Biochemist: The target is nicotinate-nucleotide adenylyltransferase from Aquaticitalea lipolytica: MKTYVLGFILLGITNLNFAQNELAYVAVNNMDMLENSRVEATMLNTNFVEAFKLSKVPQRAQNFQKYVASYDISETSVYATKENTTYTVVFKEGDNTITNVYDQGGVILASDQSFTNIRLPYDIMANLAKSHPGWAFDKIQCDIKYMPNKTPLITYKVVLRQDDKRKMIKLSA

The starting design is an 83-residue minibinder: MMSEDEEFYEKAKERARRAIILAFERGGILILVVIPKNSDLTPEQRRLVLEAIMEALDEVNEEFGGKYSEQVESLKEIIEKLL

Folding the sequences together gives this model.
């Protein structure tokens, strides 16, 4: 009996060395891993995913949002089981960024997102085209702020171009 | 030869470099996980890890001919806010 107690203490000490070497890192996951079969892995953050579906966020952005909703913070080497803390995770895909705050259970407490060169919702695009005849769409940026139990704050920044003239229009959705 | 802090920094940078190279080769997603109050890292060690990641971003981007400069600058701005 006494021998097993000493063995347990020694194992606890050796595990601490691994935790110290792997806090705050950059990891890569292939976006192709976001097939339909991963939809069920988002059960924990279903409200997050549904908020963007209900807000008619473009499908390309929703694919990235589904990916981050399925991210398992508990499998990271920086996961601390003894403390009730939050984790800030930055996901970068090309020019798109999602920064999430997760609680210890993996629930998203906040999300700040920036998407470039995505499609406008049809009615926004149609209204801009109608009010700006002869102007072409140059750049579209979508910024999103999410909090649980709140409608996401979605802002479009649209740059229009006509010959040498440029005009930036900011729209809340 | 190297101090404990220098060895810690170089290990963090090497890990970051490998991940960034794979991301740029595959067009994948870069993930940065930050724990503001992890009891296993000192504030100085946390700073060293974040600085190592920023240096790795610059080094790998240069190895790719500067192809990802906008993405690298954007991520470094986020990391700097976490310092």
């Amino acid at each position: 009996m006494k021998t097993y107690v000493l063995g347990f203490i020694l194992l606890g000490i050796t595990n601490l060395n691994f935790a110290q070497n792997e806090l705050a890192y950059v990891a890569v996951n292939n976006m192709d891993m976001l097939e339909n079969s991963r939809v069920e892995a988002t059960m924990l953050n279903t409200n997050f995913v549904e908020a963007f579906k209900l807000s008619k966020v473009p499908q390309r952005a929703q694919n990235f949002q589904k990916y981050v909703a399925s991210y398992d913070i508990s499998e990271t080497s920086v996961y601390a089981t003894k403390e009730n803390t939050t984790y800030t995770v930055v996901f970068k895909e090309g020019d798109n960024t999602i920064t999430n705050v997760y609680d210890q259970g993996g629930v998203i407490l906040a999300s700040d997102q920036s998407f470039t060169n995505i499609r406008l919702p049809y009615d926004i695009m149609a209204n801009l085209a109608k009010s700006h005849p002869g102007w072409a769409f140059d750049k579209i940026q979508c910024d999103i702020k999410y909090m649980p139990n709140k409608t996401p704050l979605i802002t479009y920044k649209v740059v229009l171009r006509q010959d040498d003239k440029r005009k930036m229009i900011k729209l809340s959705a | 030869m190297m101090s404990e802090d220098e060895e810690f920094y170089e290990k963090a940078k090497e890990r970051a470099r490998r991940a960034i190279i794979l991301a740029f080769e595959r067009g994948g997603i870069l993930i940065l996980v930050v724990i503001p109050k992890n009891s296993d890292l000192t504030p100085e060690q946390r700073r060293l890890v974040l600085e190592a990641i920023m240096e790795a971003l610059d080094e790998v981007n240069e190895e790719f001919g500067g192809k990802y400069s906008e993405q690298v600058e954007s991520l470094k701005e986020i990391i700097e806010k976490l310092l």

How does it sit on the target?

Structural biologist: It has helices and a short strand, but settles into no reliable position. Every structure and outcome here is a prediction, with no measured affinity behind it. Each variant is compared with the template, the best design so far.

Biochemist: What happens with V33I, on the binder's strand, plus N38V in the following loop?

Structural biologist: The pair is predicted to be harmful. Both add hydrophobic surface, but placement stays uncertain, and neither can be blamed individually.

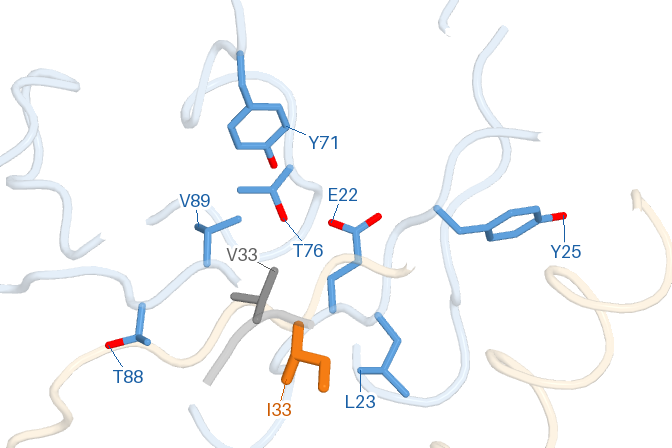
V33I near target Tyr25, Tyr71 and Val89, with the old side chain gray, the new one orange and target residues blue. Throughout, dashed lines are the polar contacts of just the one model drawn; a bond that most other predictions lack is treated as absent in the text.

Biochemist: And L30K in the strand with Q71K in the third helix?

Structural biologist: The modelled interface deteriorates. The mutations add positive charge, and one removes a hydrophobic side chain, but there are no dependable contacts to show which matters.

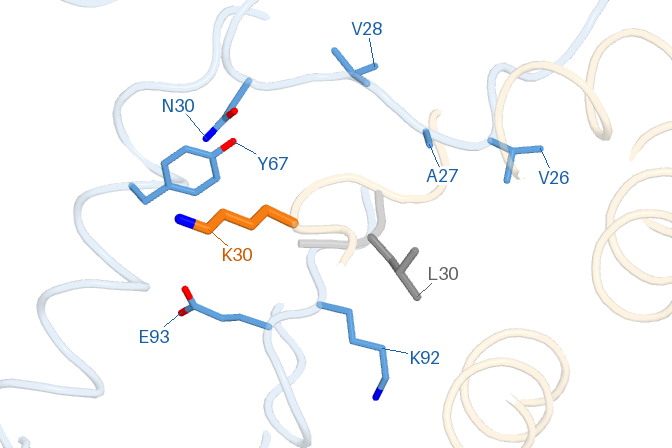
L30K near target Val26, Val28 and Lys92.

Biochemist: What about I31F, in the strand?

Structural biologist: It is predicted to weaken binding. A broad ring replaces a branched aliphatic side chain, and the binder remains unsettled.

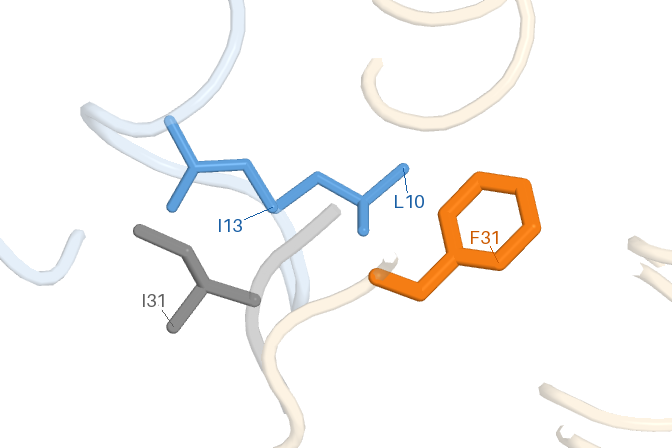
I31F near target Leu10 and Ile13, with the old binder overlaid on the new pose.

Biochemist: How does N38W fare in the loop?

Structural biologist: The modelled interface gets worse. Tryptophan offers more surface to bury than asparagine, yet finds no consistent partner.

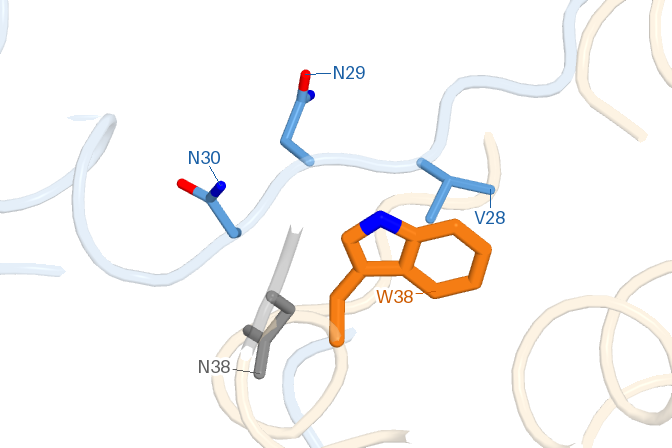
N38W near target Val28, Asn29 and Asn30, with the old binder overlaid on the new pose.

Biochemist: And I20R, in the first helix?

Structural biologist: That is predicted to be harmful. Charge in place of isoleucine might disturb the binder's own packing, though that is conjecture.

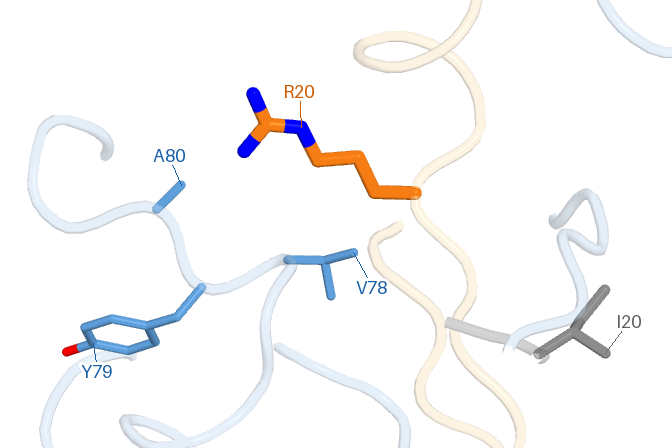
I20R near target Val78, Tyr79 and Ala80, with the old binder overlaid on the new pose.

Biochemist: Suppose the strand takes L32P, alongside Q71K?

Structural biologist: Binding is predicted to weaken. Proline lacks the backbone NH used in strand pairing, a plausible liability, but its effect cannot be separated from the lysine's.

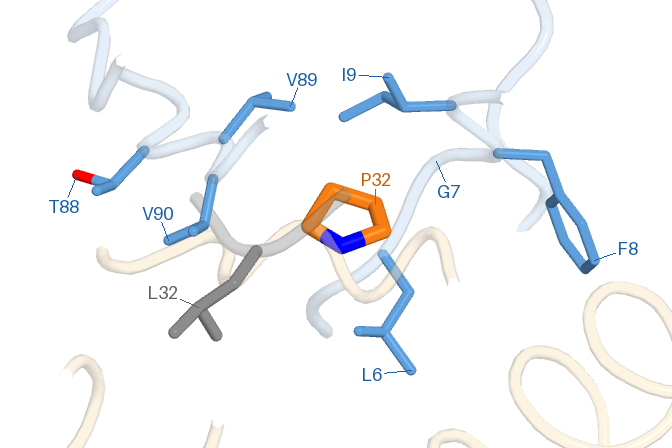
L32P near target Thr88, Val89 and Val90, with the old binder overlaid on the new pose.

Biochemist: What does I31M do?

Structural biologist: It is predicted to be harmless, with no real gain. Methionine is similar in size and more flexible, and the binder's position is still undefined.

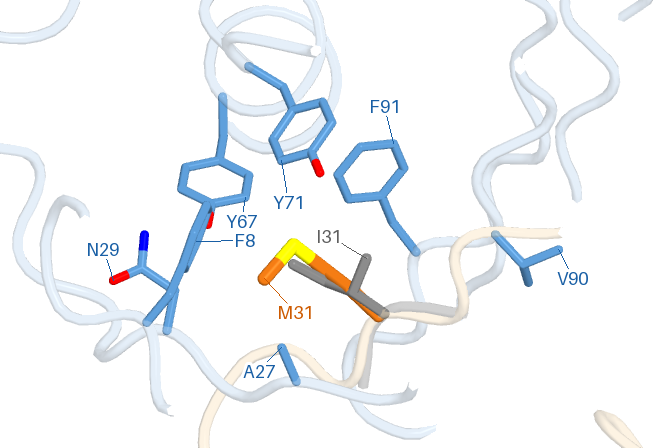
I31M near target Ala27, Tyr71 and Phe91.

Biochemist: And I78E, in the third helix?

Structural biologist: The modelled interface deteriorates. Glutamate is costly to bury where isoleucine would be comfortable, although no reliable contact confirms that explanation.

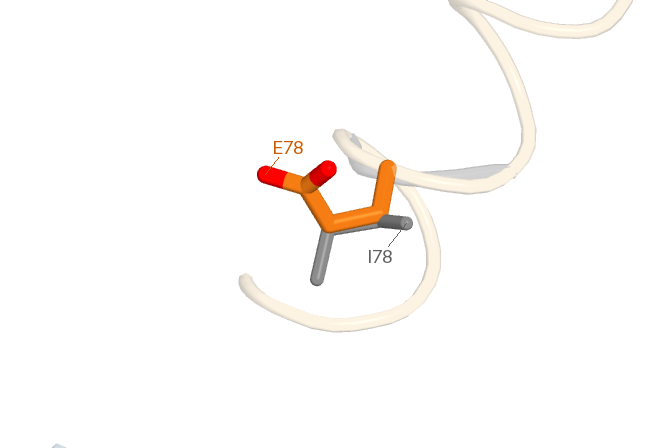
I78E, with the old binder overlaid on the new pose and no target residue close enough to draw.

Biochemist: What about N38L?

Structural biologist: It is predicted to be harmful, again without a stable placement. Every hydrophobic replacement here has been in a poorer variant, so this loop position may prefer a polar residue.

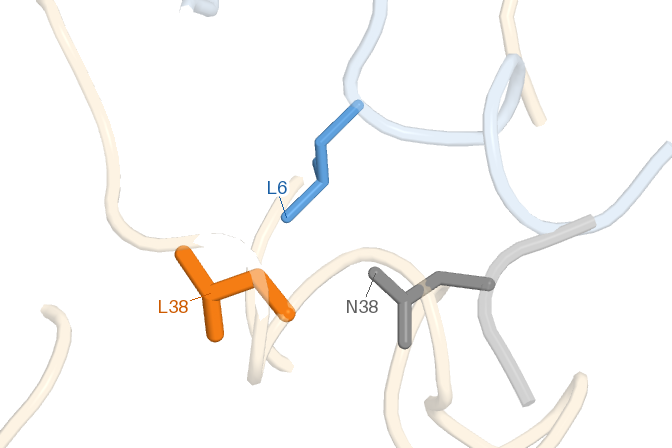
N38L near target Leu6, with the old binder overlaid on the new pose.

Biochemist: And V33F?

Structural biologist: Weaker binding is predicted. Both enlargements of binder Val33 accompany losses, hinting at limited room, but no trustworthy contacts show it.

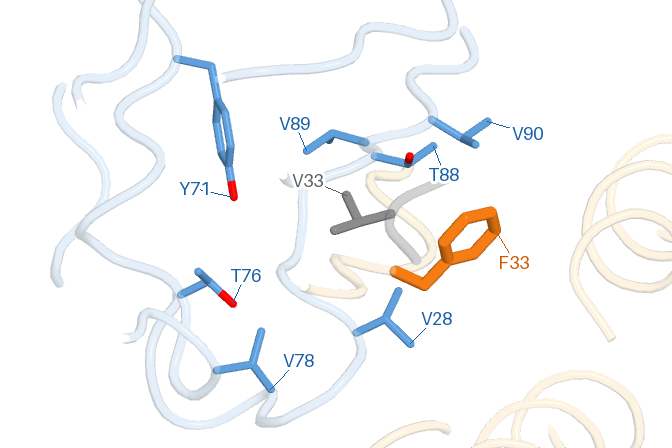
V33F near target Tyr71, Val78 and Val89.

Biochemist: What comes of I31V and L32I together in the strand?

Structural biologist: The modelled interface improves greatly, and this variant becomes the template. The previously unsettled binder now has a defined position. Its Val31 forms a backbone hydrogen bond with target Ala27 and packs against Tyr71 and Phe91. Its Ile32 bonds to the backbone of target Val90 and rests on Val26.

The binder's strand thus pairs with target strands on both sides. Valine and isoleucine are beta-branched and favor extended backbones, so better fit and strand preference may both contribute. Neither mutation can take the credit alone.

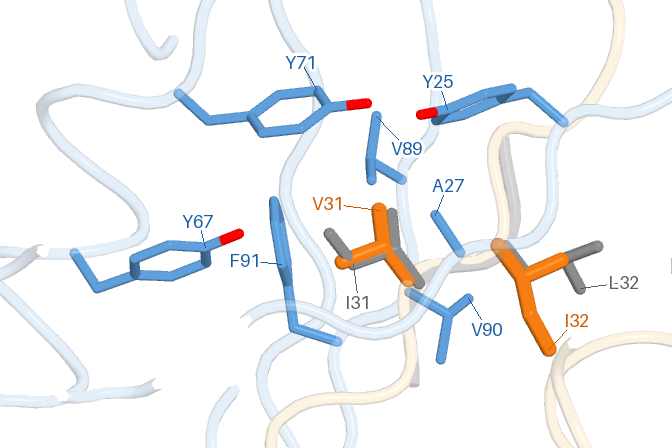
I31V and L32I among target Ala27, Tyr71, Val90 and Phe91.

Biochemist: How does that template respond to L30Y?

Structural biologist: The modelled interface deteriorates sharply. Binder Leu30 lies against target Val26 and shares a backbone hydrogen bond with Lys92. With tyrosine, the defined pose disappears, perhaps because the rigid ring cannot fit there while the strands pair.

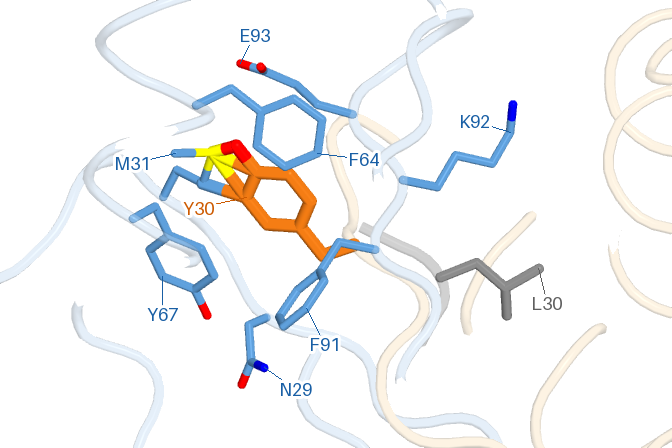
L30Y near target Phe91, Lys92 and Glu93.

Biochemist: And S39W, in the loop?

Structural biologist: It is predicted to weaken binding greatly. Binder Ser39 has no lasting target contact, whereas tryptophan reaches target Tyr79 and Ala80. The pose shifts, however, so the new contacts may come at the expense of a better overall arrangement.

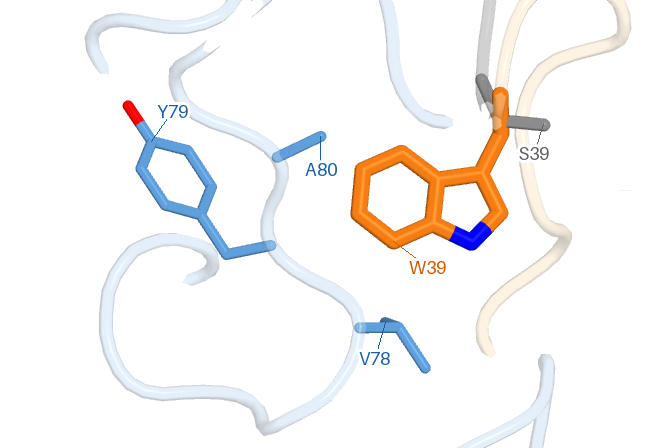
S39W near target Val78, Tyr79 and Ala80.

Biochemist: What about I32W?

Structural biologist: That is predicted to be very harmful. Binder Ile32 has its packing with target Val26 and its backbone bond to Val90, while tryptophan leaves no reliable pose. The indole is probably too large for this site.

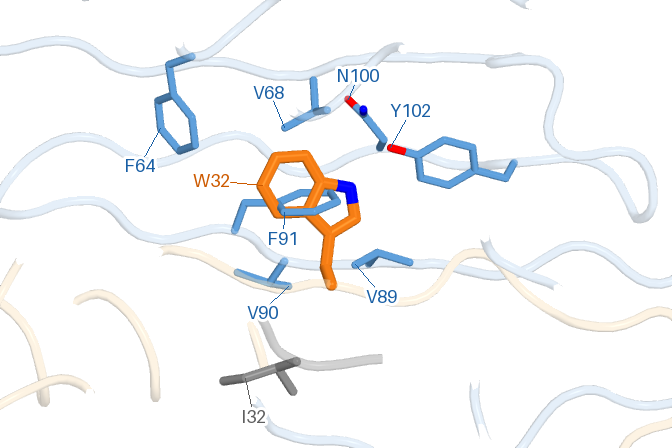
I32W near target Val89, Val90 and Phe91, with the variant overlaid on the earlier pose.

Biochemist: And A12I, in the first helix?

Structural biologist: The modelled interface improves markedly, giving a new template. Binder Ala12 makes no consistent target contact, but the longer isoleucine reaches target Leu23. Meanwhile, binder Val49 loses contact with Leu23, and Pro36 with target Thr85. Closer hydrophobic packing against the exposed leucine plausibly outweighs those losses.

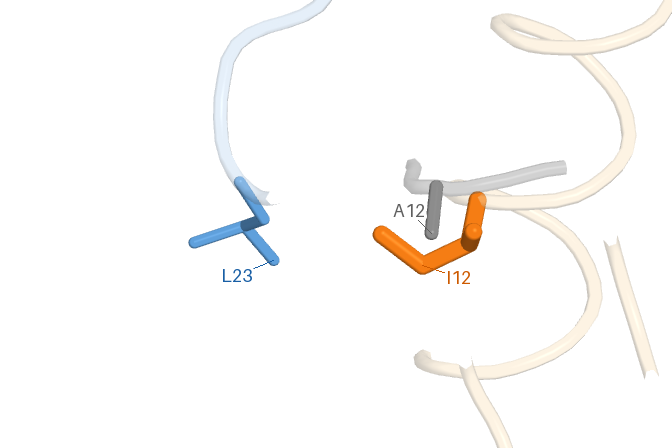
A12I beside target Leu23.

Biochemist: What of G28Q, just before the strand, with L30I?

Structural biologist: Much weaker binding is predicted. In the template, binder Gly28 only grazes target Val28, Asn29 and the stretch from Lys92 to Gly94, while Leu30 meets Val26 and Lys92. The variant loses its defined pose. Glutamine may crowd the loop, or isoleucine may fit poorly, and the pairing hides which.

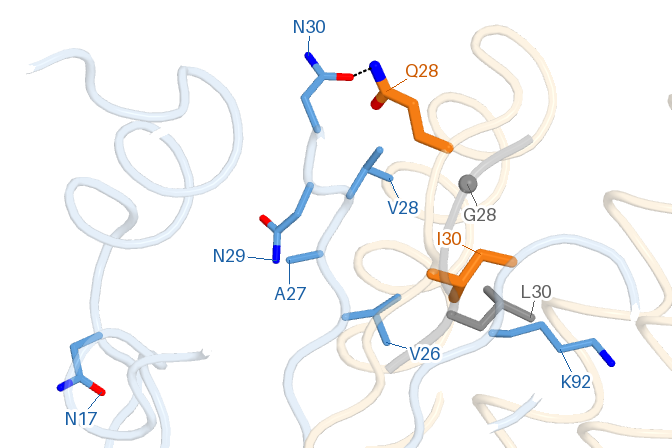
G28Q and L30I near target Val26, Val28, Asn29 and Lys92.

Biochemist: And I35P, just after the strand?

Structural biologist: It is predicted to be helpful and is carried forward. Binder Ile35 packs against target Ala24 and Val78, whereas proline has no persistent contact, and binder Val33 also loses target Tyr25. Yet binder Ala16 gains target Val26, Ala19 gains Ala27, and Pro36 regains Thr85. Proline may stiffen the loop so that other parts seat better.

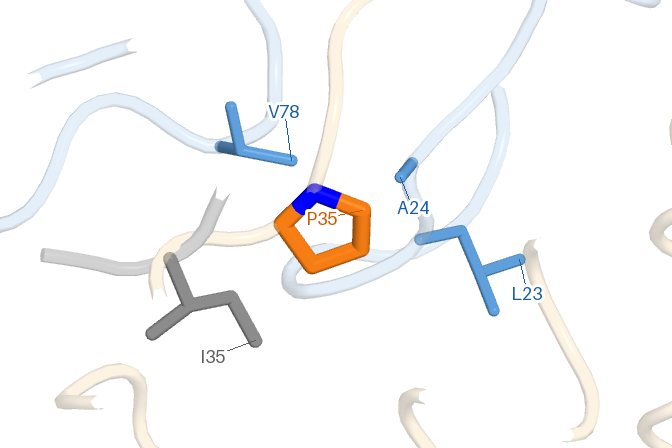
I35P near target Leu23, Ala24 and Val78.

Biochemist: Which design is best overall?

Structural biologist: The one carrying A12I, I31V, L32I and I35P, with a confident modelled interface that is far better than the starting one: MMSEDEEFYEKIKERARRAIILAFERGGILVIVVPPKNSDLTPEQRRLVLEAIMEALDEVNEEFGGKYSEQVESLKEIIEKLL

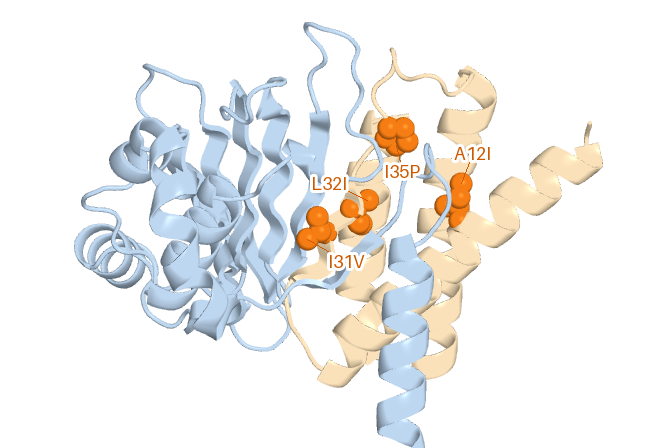
The final complex, with the target pale blue, the binder pale orange and side chains that differ from the start as orange spheres.

Biochemist: So what does this target want from a binder?

Structural biologist: The predictions favor a strand that pairs on both sides. Binder Ile29 and Val31 make backbone bonds with target Asn29 and Ala27, while Leu30, Ile32 and Val34 bond with target Lys92, Val90 and Thr88. Aliphatic side chains suit this stretch: Ile29 and Val31 meet the target's aromatic patch of Phe64, Tyr67, Tyr71 and Phe91, Leu30 and Ile32 cover Val26, and Val33 meets Val78 and Val89.

The helices add hydrophobic cover. Binder Phe8 and Ile12 contact target Leu23; Ala16, Ala19 and Ile53 contact Val26; Leu22 and Ala23 contact Val28; and Ile78 contacts Val90 and Thr97.

Polar residues suit the margins. Binder Asn38 hydrogen-bonds with target Lys82 and Thr85, and Gln71 with Lys92 and Asp95. Binder Asp40 and Glu70 form salt bridges with target Lys82 and Lys139, respectively.

The predictions also favor proline at binder position 35 and keeping Gly28 with Leu30. They argue against aromatics at positions 30 to 33, tryptophan at 39, hydrophobic residues at 38, arginine at 20 and glutamate at 78, though several of those warnings come from designs without a settled pose.